# Mutations in a nanobody designed against flagellar export protein FliJ

Target, FliJ from unclassified Alphaproteobacteria: MSMSQSRLRQHRWELDERRRFLAGLEALAARLRRDAQRLHWEIEEETGAGRSEQKTGVVYPIFVEPLLERRKKLERSIADIEAQIIEARETVATAEQELTLHEAAWANRGKGNAAAARRLRR

Starting nanobody (both chains are numbered sequentially): QVQLVESGGGLVQPGGSLRLSCAASGFISSFPFMNWYRQVPGQGLEWVTSITKDDDIYYADSVKGRFTVSRDNPKSTVSLQMNSLKPEDTGVYYCMAVERGPGSYGHWGQGTQVTVSS

The predicted pose of the binder on its target:
Amino acid sequence: MSMSQSRLRQHRWELDERRRFLAGLEALAARLRRDAQRLHWEIEEETGAGRSEQKTGVVYPIFVEPLLERRKKLERSIADIEAQIIEARETVATAEQELTLHEAAWANRGKGNAAAARRLRR
Amino acid sequence: QVQLVESGGGLVQPGGSLRLSCAASGFISSFPFMNWYRQVPGQGLEWVTSITKDDDIYYADSVKGRFTVSRDNPKSTVSLQMNSLKPEDTGVYYCMAVERGPGSYGHWGQGTQVTVSS
């Protein structure tokens, strides 16, 4: 196996690892967003939105404060994971570009060696 | 670059317990997320649990109440206590660390096999 083939295989492996990482982050984010939706509806139910307040008899501060604290933590985690997804997408895009450049260099390896030598002298 | 090594996998009967460990070669206290995933060969990764740098913990519904994740920052270790194991928990368990910074990176361990079978 030539050094160029080994390098190409390494770039493909790195891209696969970056995509795997992004997929992991997206799966976590999707789960946390579903949890946030469920929590939203739970809070609405406890605060009486869309149901009879008199029949529940629930004292708002006592029963809702744990839900509000859970929401705060969950929202912080979602914001953090969303920031990581933005950066991870950039990393994948960079790895895709690097692979494309390396694939092009490999495809032109006979012709590219001569052309590359001429460009370095410029 | 941080390296992660998982250990503690093995063969156990249904209803049994295992404790997995993920040792990092560097400091993990600032990592936004430390995670466990699992995979049956030929299938996609399944997220299992995450612990944040602030010790907020999230579990997949399938493991809630049976699995406990914890972190020991001085030892650079994340652990997964797995109780009441089921055949459905069989797979290769991977530790994954999210590293904050420009060009955010994920670090994966090589995995440890967990087999729950009679």
């Amino acid at each position: 196996m030539s050094m160029s083939q080994s390098r190409l295989r390494q770039h493909r492996w790195e891209l696969d690892e970056r995509r795997r990482f992004l997929a992991g982050l997206e799966a976590l984010a999707a789960r946390l967003r579903r949890d946030a939706q469920r929590l939203h509806w739970e809070i609405e139910e406890e605060t009486g939105a869309g149901r009879s307040e008199q029949k529940t008899g629930v004292v708002y501060p006592i029963f809702v404060e744990p839900l509000l604290e859970r929401r705060k933590k969950l929202e912080r985690s979602i914001a953090d994971i969303e920031a990581q997804i933005i950066e991870a997408r950039e990393t994948v895009a960079t790895a895709e570009q690097e692979l494309t450049l390396h694939e092009a260099a490999w495809a032109n390896r006979g012709k590219g060696n001569a052309a590359a030598a001429r460009r370095l002298r410029r | 670059q941080v390296q992660l090594v998982e250990s503690g996998g093995g063969l156990v009967q249904p209803g049994g317990s295992l404790r997995l460990s993920c040792a990092a070669s560097g400091f993990i206290s600032s990592f936004p997320f430390m995670n466990w995933y699992r995979q049956v060969p030929g299938q996609g990764l399944e997220w299992v649990t995450s612990i944040t740098k602030d010790d907020d913990i999230y579990y997949a519904d399938s493991v809630k109440g049976r699995f406990t994740v914890s972190r020991d920052n001085p030892k650079s270790t994340v652990s997964l206590q797995m109780n009441s194991l089921k055949p459905e928990d069989t797979g290769v368990y991977y530790c994954m660390a999210v590293e904050r910074g420009p060009g955010s990176y994920g670090h994966w361990g090589q995995g440890t096999q967990v087999t729950v079978s009679s």

All structures, and all judgments of whether a mutation helps, harms or preserves binding, are computed rather than measured.

(1) F33L+D56Y+S104K. In the starting binder, Phe33 rests on target Leu28, Asp80 and Ile81, Asp56 lies against target Lys73 and pairs with Arg76, and Ser104 touches target Glu87 and hydrogen-bonds to Gln84 and Thr91. The predicted effect is strongly negative. No reliable complex emerges, and because all three CDR loops change together, the loss cannot be traced to one.

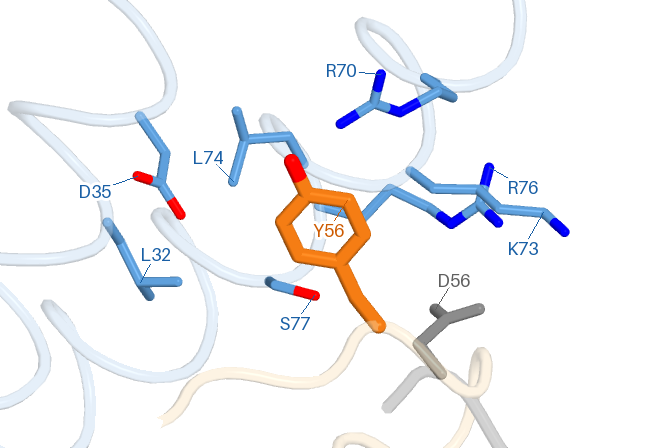
D56Y near target Lys73, Arg76 and Ser77, with the old side chain gray, the new one orange and target residues blue. The close-ups each come from a single predicted structure, whose polar contacts are dashed; the text counts only contacts that most of the models share.

(2) D54G+P102D+G103E. Binder Asp54 grazes target Arg76, while Pro102 and Gly103 in CDR3 graze target Glu87, the glycine also reaching Thr91. By the model, the mutant is less likely to bind. Its placement is uncertain, but two new carboxylates near target Glu87 could be repelled.

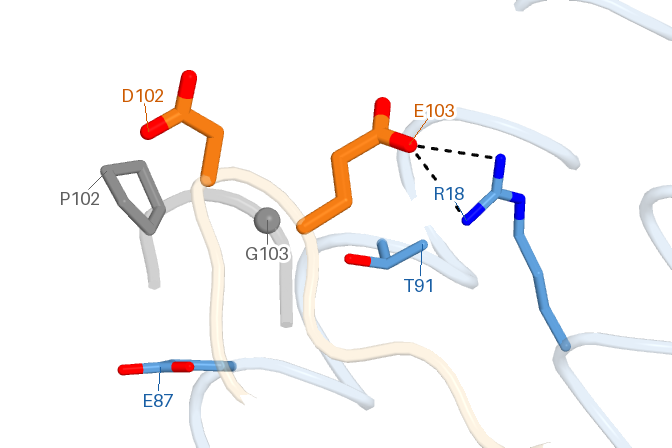
G103E and P102D with target Arg18, Glu87 and Thr91.

(3) F33Y+Y58D+S104Q. Binder Tyr58 in CDR2 lies on target Leu32, Leu74 and Ser77, hydrogen-bonding to the serine; binder Phe33 and Ser104 have their starting contacts. This mutant is predicted to be far less likely to bind and has no dependable pose. Putting a small charged group beside two leucines is one plausible cost among the three changes.

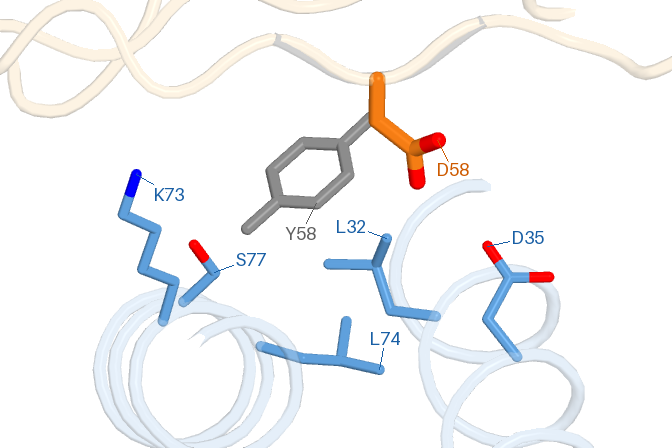
Y58D laid onto the incumbent's pose, beside target Leu32, Asp35, Leu74 and Ser77.

(4) P32L. Binder Pro32 in CDR1 only brushes target Gln84. The predicted effect is positive, and the mutant replaces the starting design as the incumbent. The leucine sits against target Gln84, and framework Trp108 gains contact with target Phe21. The longer side chain probably fills space that proline leaves open.

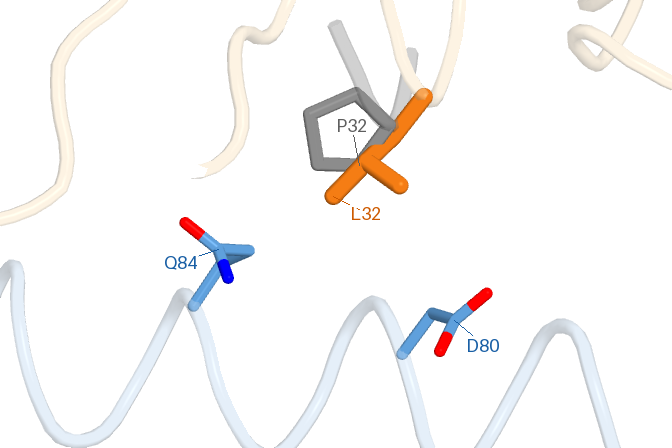
P32L with target Asp80 and Gln84.

(5) L32I+G103A+Y105F. Binder Leu32 contacts target Gln84, Gly103 skims target Glu87 and Thr91, and Tyr105 now skims target Phe21. The predicted effect is neutral, so the incumbent stays. Isoleucine keeps the Gln84 contact and the other two residues remain peripheral, consistent with conservative changes that leave the fit intact.

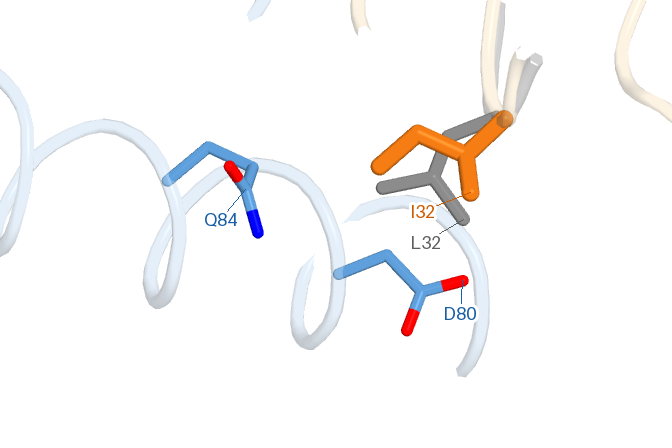
L32I beside target Asp80 and Gln84.

(6) Y58I. Binder Tyr58 covers target Leu32, Leu74 and Ser77, with hydrogen bonds to Ser77 and the Lys73 backbone. The model finds the mutant much less likely to bind. Isoleucine meets target Arg31 instead. Binder Leu32 takes over from Phe33 at target Asp80, and binder Asp56 and Asp61 lose salt bridges to target Arg76 and Arg38, respectively. Hydrophobicity alone apparently cannot replace the reach and hydroxyl of tyrosine.

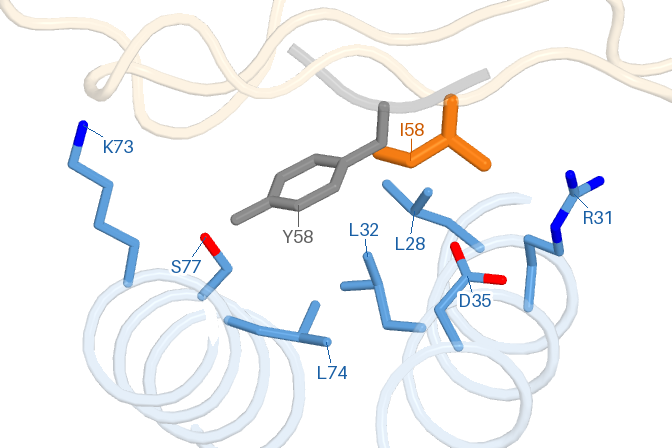
Y58I among target Arg31, Leu32, Lys73, Leu74 and Ser77.

(7) L32F+D56A+G103E. Binder Leu32 lies on target Gln84, Asp56 forms salt bridges with target Lys73 and Arg76, and Gly103 borders target Glu87 and Thr91. A large negative effect is predicted. Phenylalanine retains the Gln84 contact, but alanine merely grazes target Ser77 and glutamate grazes Thr91. Losing the salt bridges with no substantial contact in return may contribute.

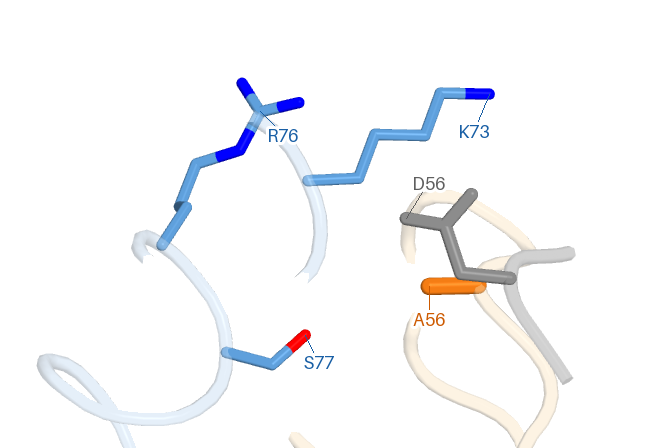
D56A with target Lys73, Arg76 and Ser77.

(8) F33Y+S104G+Y105G. Binder Phe33 nestles among target Leu28, Ser77, Asp80 and Ile81; Ser104 bonds to target Gln84 and touches Glu87; Tyr105 brushes target Phe21. Binding is far less likely, by the model, and no trustworthy pose results. A hydroxyl in a partly nonpolar site or a more flexible, glycine-rich CDR3 could be responsible.

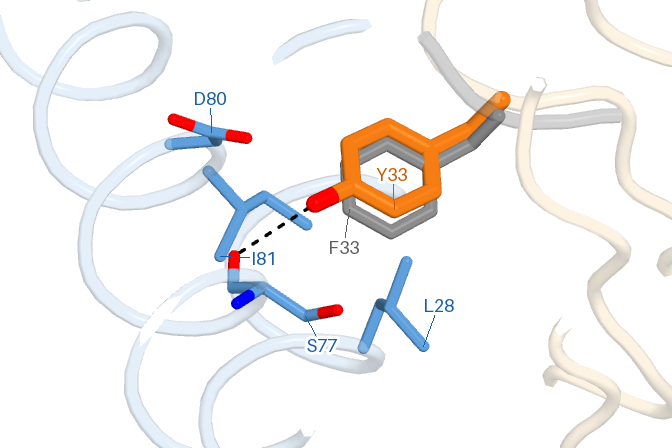
F33Y amid target Leu28, Ser77, Asp80 and Ile81.

(9) D56N+S104G+Y105R. Binder Asp56 pairs with target Lys73 and Arg76, Ser104 bonds to target Gln84, and Tyr105 lightly touches target Phe21. The predicted effect is positive, and all three mutations enter the incumbent. The pose shifts: Asn56 rests on target Leu32, while Gly104 and Arg105 make only glancing contact. Binder Leu32, Phe33 and Asp54 gain target Asp80, Leu25 and Lys73, respectively. Phe33 leaves target Ser77 and Asp80, and framework Tyr37 loses its hydrogen bond to target Gly24. The benefit may come from this reseating, which gives Phe33 more nonpolar surroundings, but no single mutation can be credited.

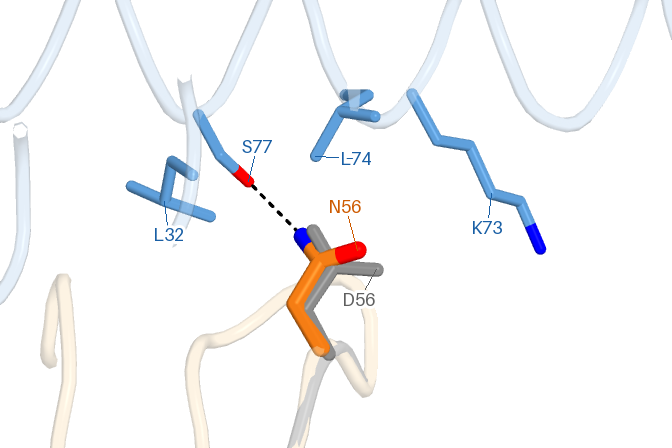
D56N near target Leu32, Lys73, Leu74 and Ser77, with the earlier binder laid onto the mutant's pose.

(10) R105N. Binder Arg105 scarcely contacts target Phe21. The mutant is less likely to bind, according to the model. Asparagine is similarly peripheral, brushing target Arg18 and Phe21, so the contacts do not explain the decline.

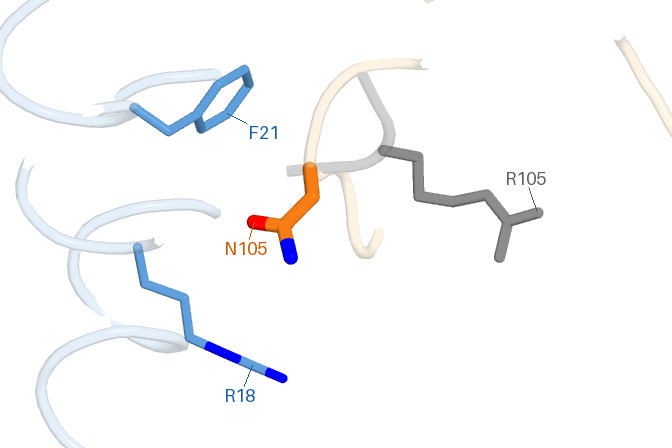
R105N with target Arg18 and Phe21.

(11) F33Y+D54E+N56H. Binder Phe33 sits on target Leu25, Leu28 and Ile81, and Asn56 on target Leu32. Binder Asp54 touches target Lys73, pairs with Arg76 and hydrogen-bonds to Ser77. The predicted effect is large and negative, with no well-defined complex. Altering two nearby CDR2 side chains may upset that loop's fit, although the mutations are not separated.

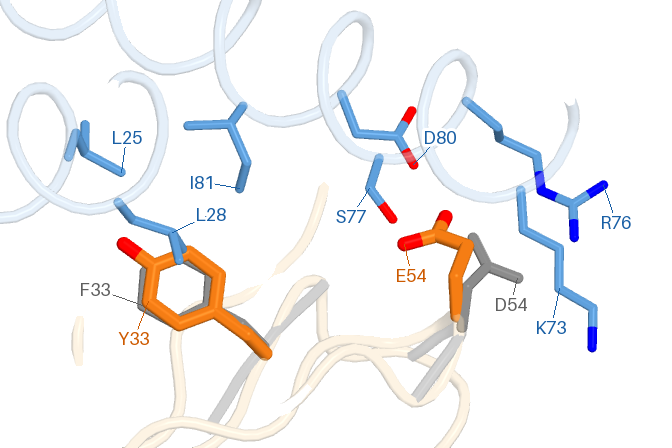
F33Y and D54E laid onto the incumbent's pose, near target Leu25, Leu28, Arg76, Ser77 and Ile81.

(12) Y58A+R100F+G104D. Binder Tyr58 now spans target Leu28, Arg31, Leu32 and Asp35, hydrogen-bonding to the last. Binder Arg100 pairs with target Asp80, and Gly104 skims target Arg18 and Phe21. The model rates binding as much less likely and cannot place the mutant reliably. Removing a broad aromatic contact together with a salt bridge is a probable cause.

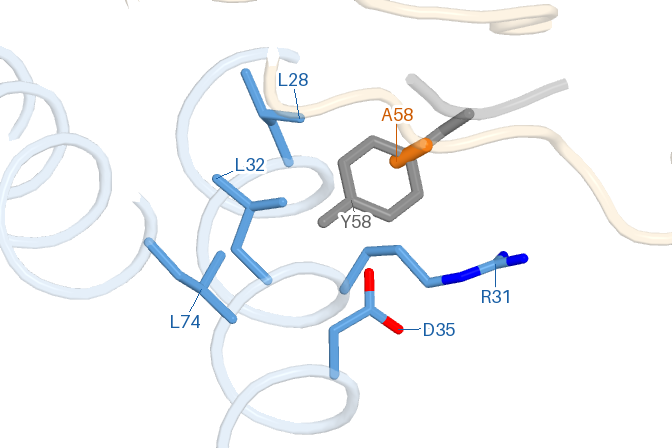
Y58A beside target Leu28, Arg31, Leu32 and Asp35.

(13) R100H. Binder Arg100 in CDR3 forms a salt bridge with target Asp80. The predicted effect is strongly negative. Histidine only grazes target Asp80 and Gln84, while binder Lys53 picks up a salt bridge to Asp80 and binder Leu32 reaches target Ile81. Shorter and mostly uncharged, histidine seems a poor partner for the carboxylate, and the lysine apparently does not compensate.

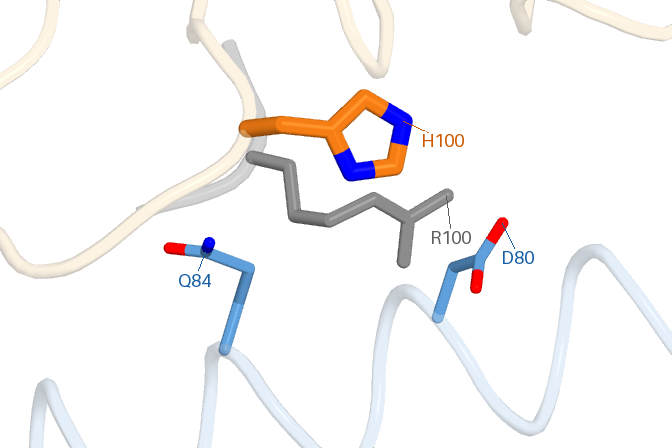
R100H with target Asp80 and Gln84.

(14) E99N+G104L+G106L. These CDR3 residues make only light contact: Glu99 with target Gln84, Gly104 with target Arg18 and Phe21, and Gly106 with Phe21. The mutant is far less likely to bind, by the model, and lacks a credible pose. Such faint contacts do not explain the loss; the loop may need the small size or backbone freedom of glycine.

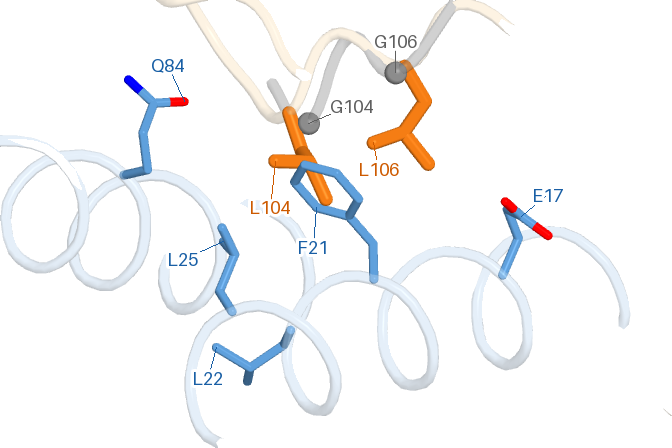
G104L and G106L laid onto the incumbent's pose, near target Glu17, Phe21, Leu22 and Leu25.

(15) L32V+K53H+D54R. Binder Leu32 leans on target Asp80 and Gln84, Lys53 has no consistent partner, and Asp54 engages target Lys73, Arg76 and Ser77. A strongly negative effect is predicted, and the binder's position is unresolved. Reversing a charge beside two basic target residues could cause repulsion, though the other mutations may matter as much.

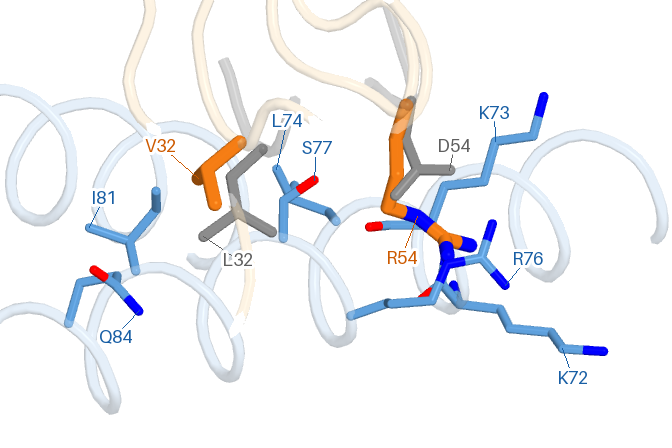
D54R and L32V laid onto the incumbent's pose, with target Lys73, Arg76, Ser77 and Gln84.

(16) K53H. Binder Lys53 in CDR2 makes no persistent contact with the target. By the model, this single mutation makes binding far less likely. No reliable complex forms, and the contacts offer no explanation, although the lysine's charge might act at a distance on target Asp80. This change alone could account for the preceding result.

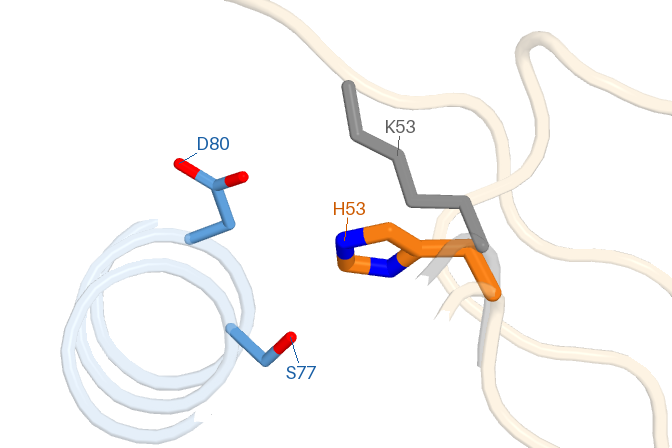
K53H near target Ser77 and Asp80.

(17) K53R+V98A+R100T. Binder Lys53 lacks a stable partner, Val98 rests on target Phe21, and Arg100 pairs with target Asp80. The mutant is more likely to bind, by the model, and becomes the incumbent. Arg53 now supplies the salt bridge to Asp80, Thr100 hydrogen-bonds to target Gln84, Ala98 keeps the Phe21 contact, and binder Leu32 gains target Ile81. Comparison with R100H suggests that position 100 can give up its arginine when another takes over, though the three mutations are tested only together.

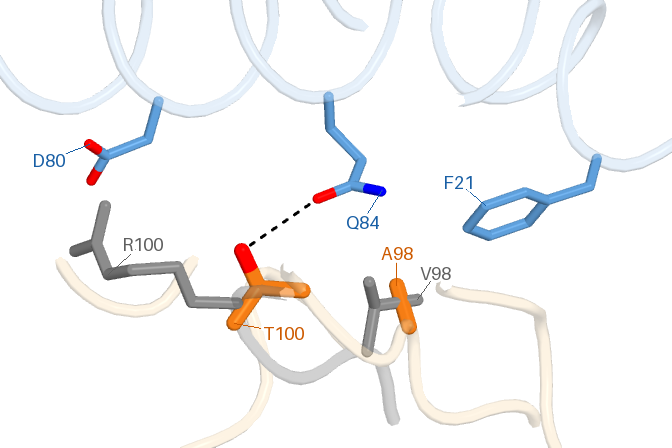
V98A and R100T with target Phe21, Asp80 and Gln84.

(18) N56S. Binder Asn56 lies against target Leu32 and now hydrogen-bonds to Ser77. The predicted effect is sharply negative, leaving no dependable pose. Serine is probably too short to span these two target residues.

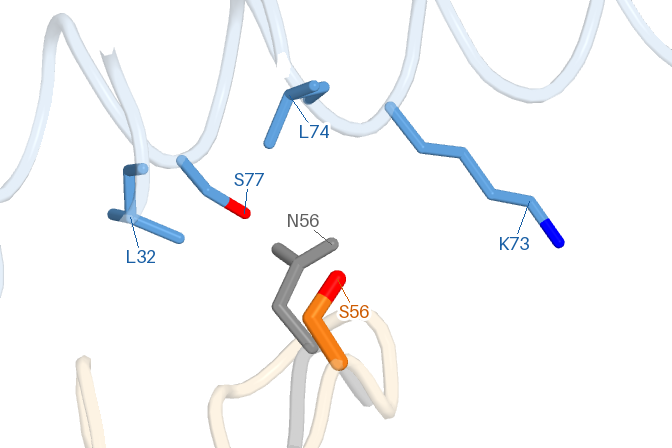
N56S among target Leu32, Lys73, Leu74 and Ser77.

(19) F33Y+D54E+N56W. Binder Phe33 covers target Leu25, Leu28 and Ile81; Asp54 bonds to target Arg76 and Ser77 but lies near the like-charged Asp80; Asn56 links target Leu32 and Ser77. The mutant is about as likely to bind, by the model, and the incumbent is retained. Tyr33 keeps the same packing, Glu54 makes only light contact, and Trp56 spreads over target Leu32, Asp35 and Leu74. The larger ring may offset the lost polar bonds. Since mutant 11 also carries F33Y+D54E, tolerance of that pair seems to depend on the surrounding residues.

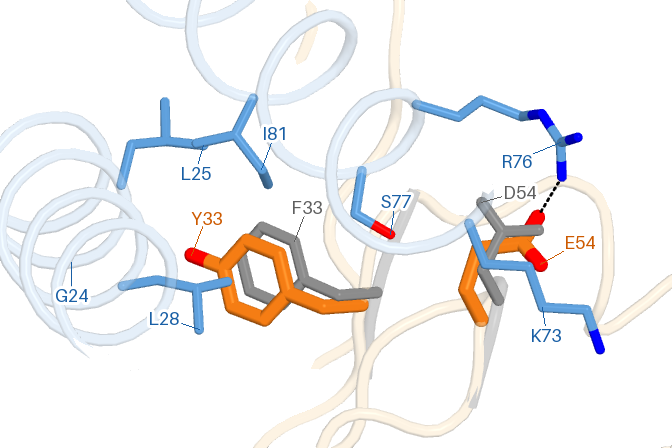
F33Y and D54E beside target Leu25, Leu28, Lys73, Arg76, Ser77 and Ile81.

The best design overall is mutant 17, which carries P32L+K53R+D56N+V98A+R100T+S104G+Y105R and is far more likely to bind than the starting nanobody, by the model.

Final sequence: QVQLVESGGGLVQPGGSLRLSCAASGFISSFLFMNWYRQVPGQGLEWVTSITRDDNIYYADSVKGRFTVSRDNPKSTVSLQMNSLKPEDTGVYYCMAAETGPGGRGHWGQGTQVTVSS

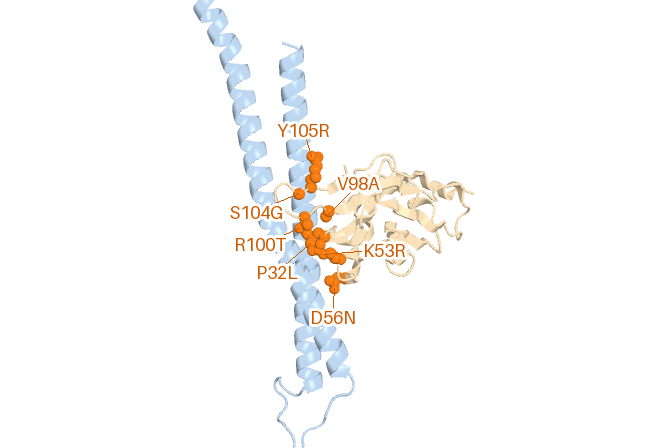
The final complex, with the target pale blue, the binder pale orange and side chains that differ from the start as orange spheres.

On this helical face of FliJ, the predictions favor a binder that covers the nonpolar center with aromatic rings. Binder Phe33 lies on target Leu25, Leu28 and Ile81, and tyrosine is tolerated there in one combination. Binder Tyr58 covers target Leu28 and Leu32 while hydrogen-bonding to Asp35, and every mutant lacking it fares far worse. Binder position 32 suits a leucine-sized aliphatic side chain against target Gln84, and alanine at 98 is enough to reach target Phe21.

Around that center, the predictions favor an arginine facing target Asp80, supplied from binder position 53 or 100; the best design combines Arg53 with a Thr100 hydrogen bond to target Gln84. Binder Asp54 complements target Arg76 and Ser77. In the final pose, binder position 56 appears to need enough length to reach target Leu32, as asparagine and tryptophan do. The predictions disfavor serine at 56, histidine at 53 or 100, and small or aliphatic residues at 58. Less certainly, because the evidence comes from combined mutations, they also disfavor bulky or acidic replacements for the CDR3 glycines at 103, 104 and 106.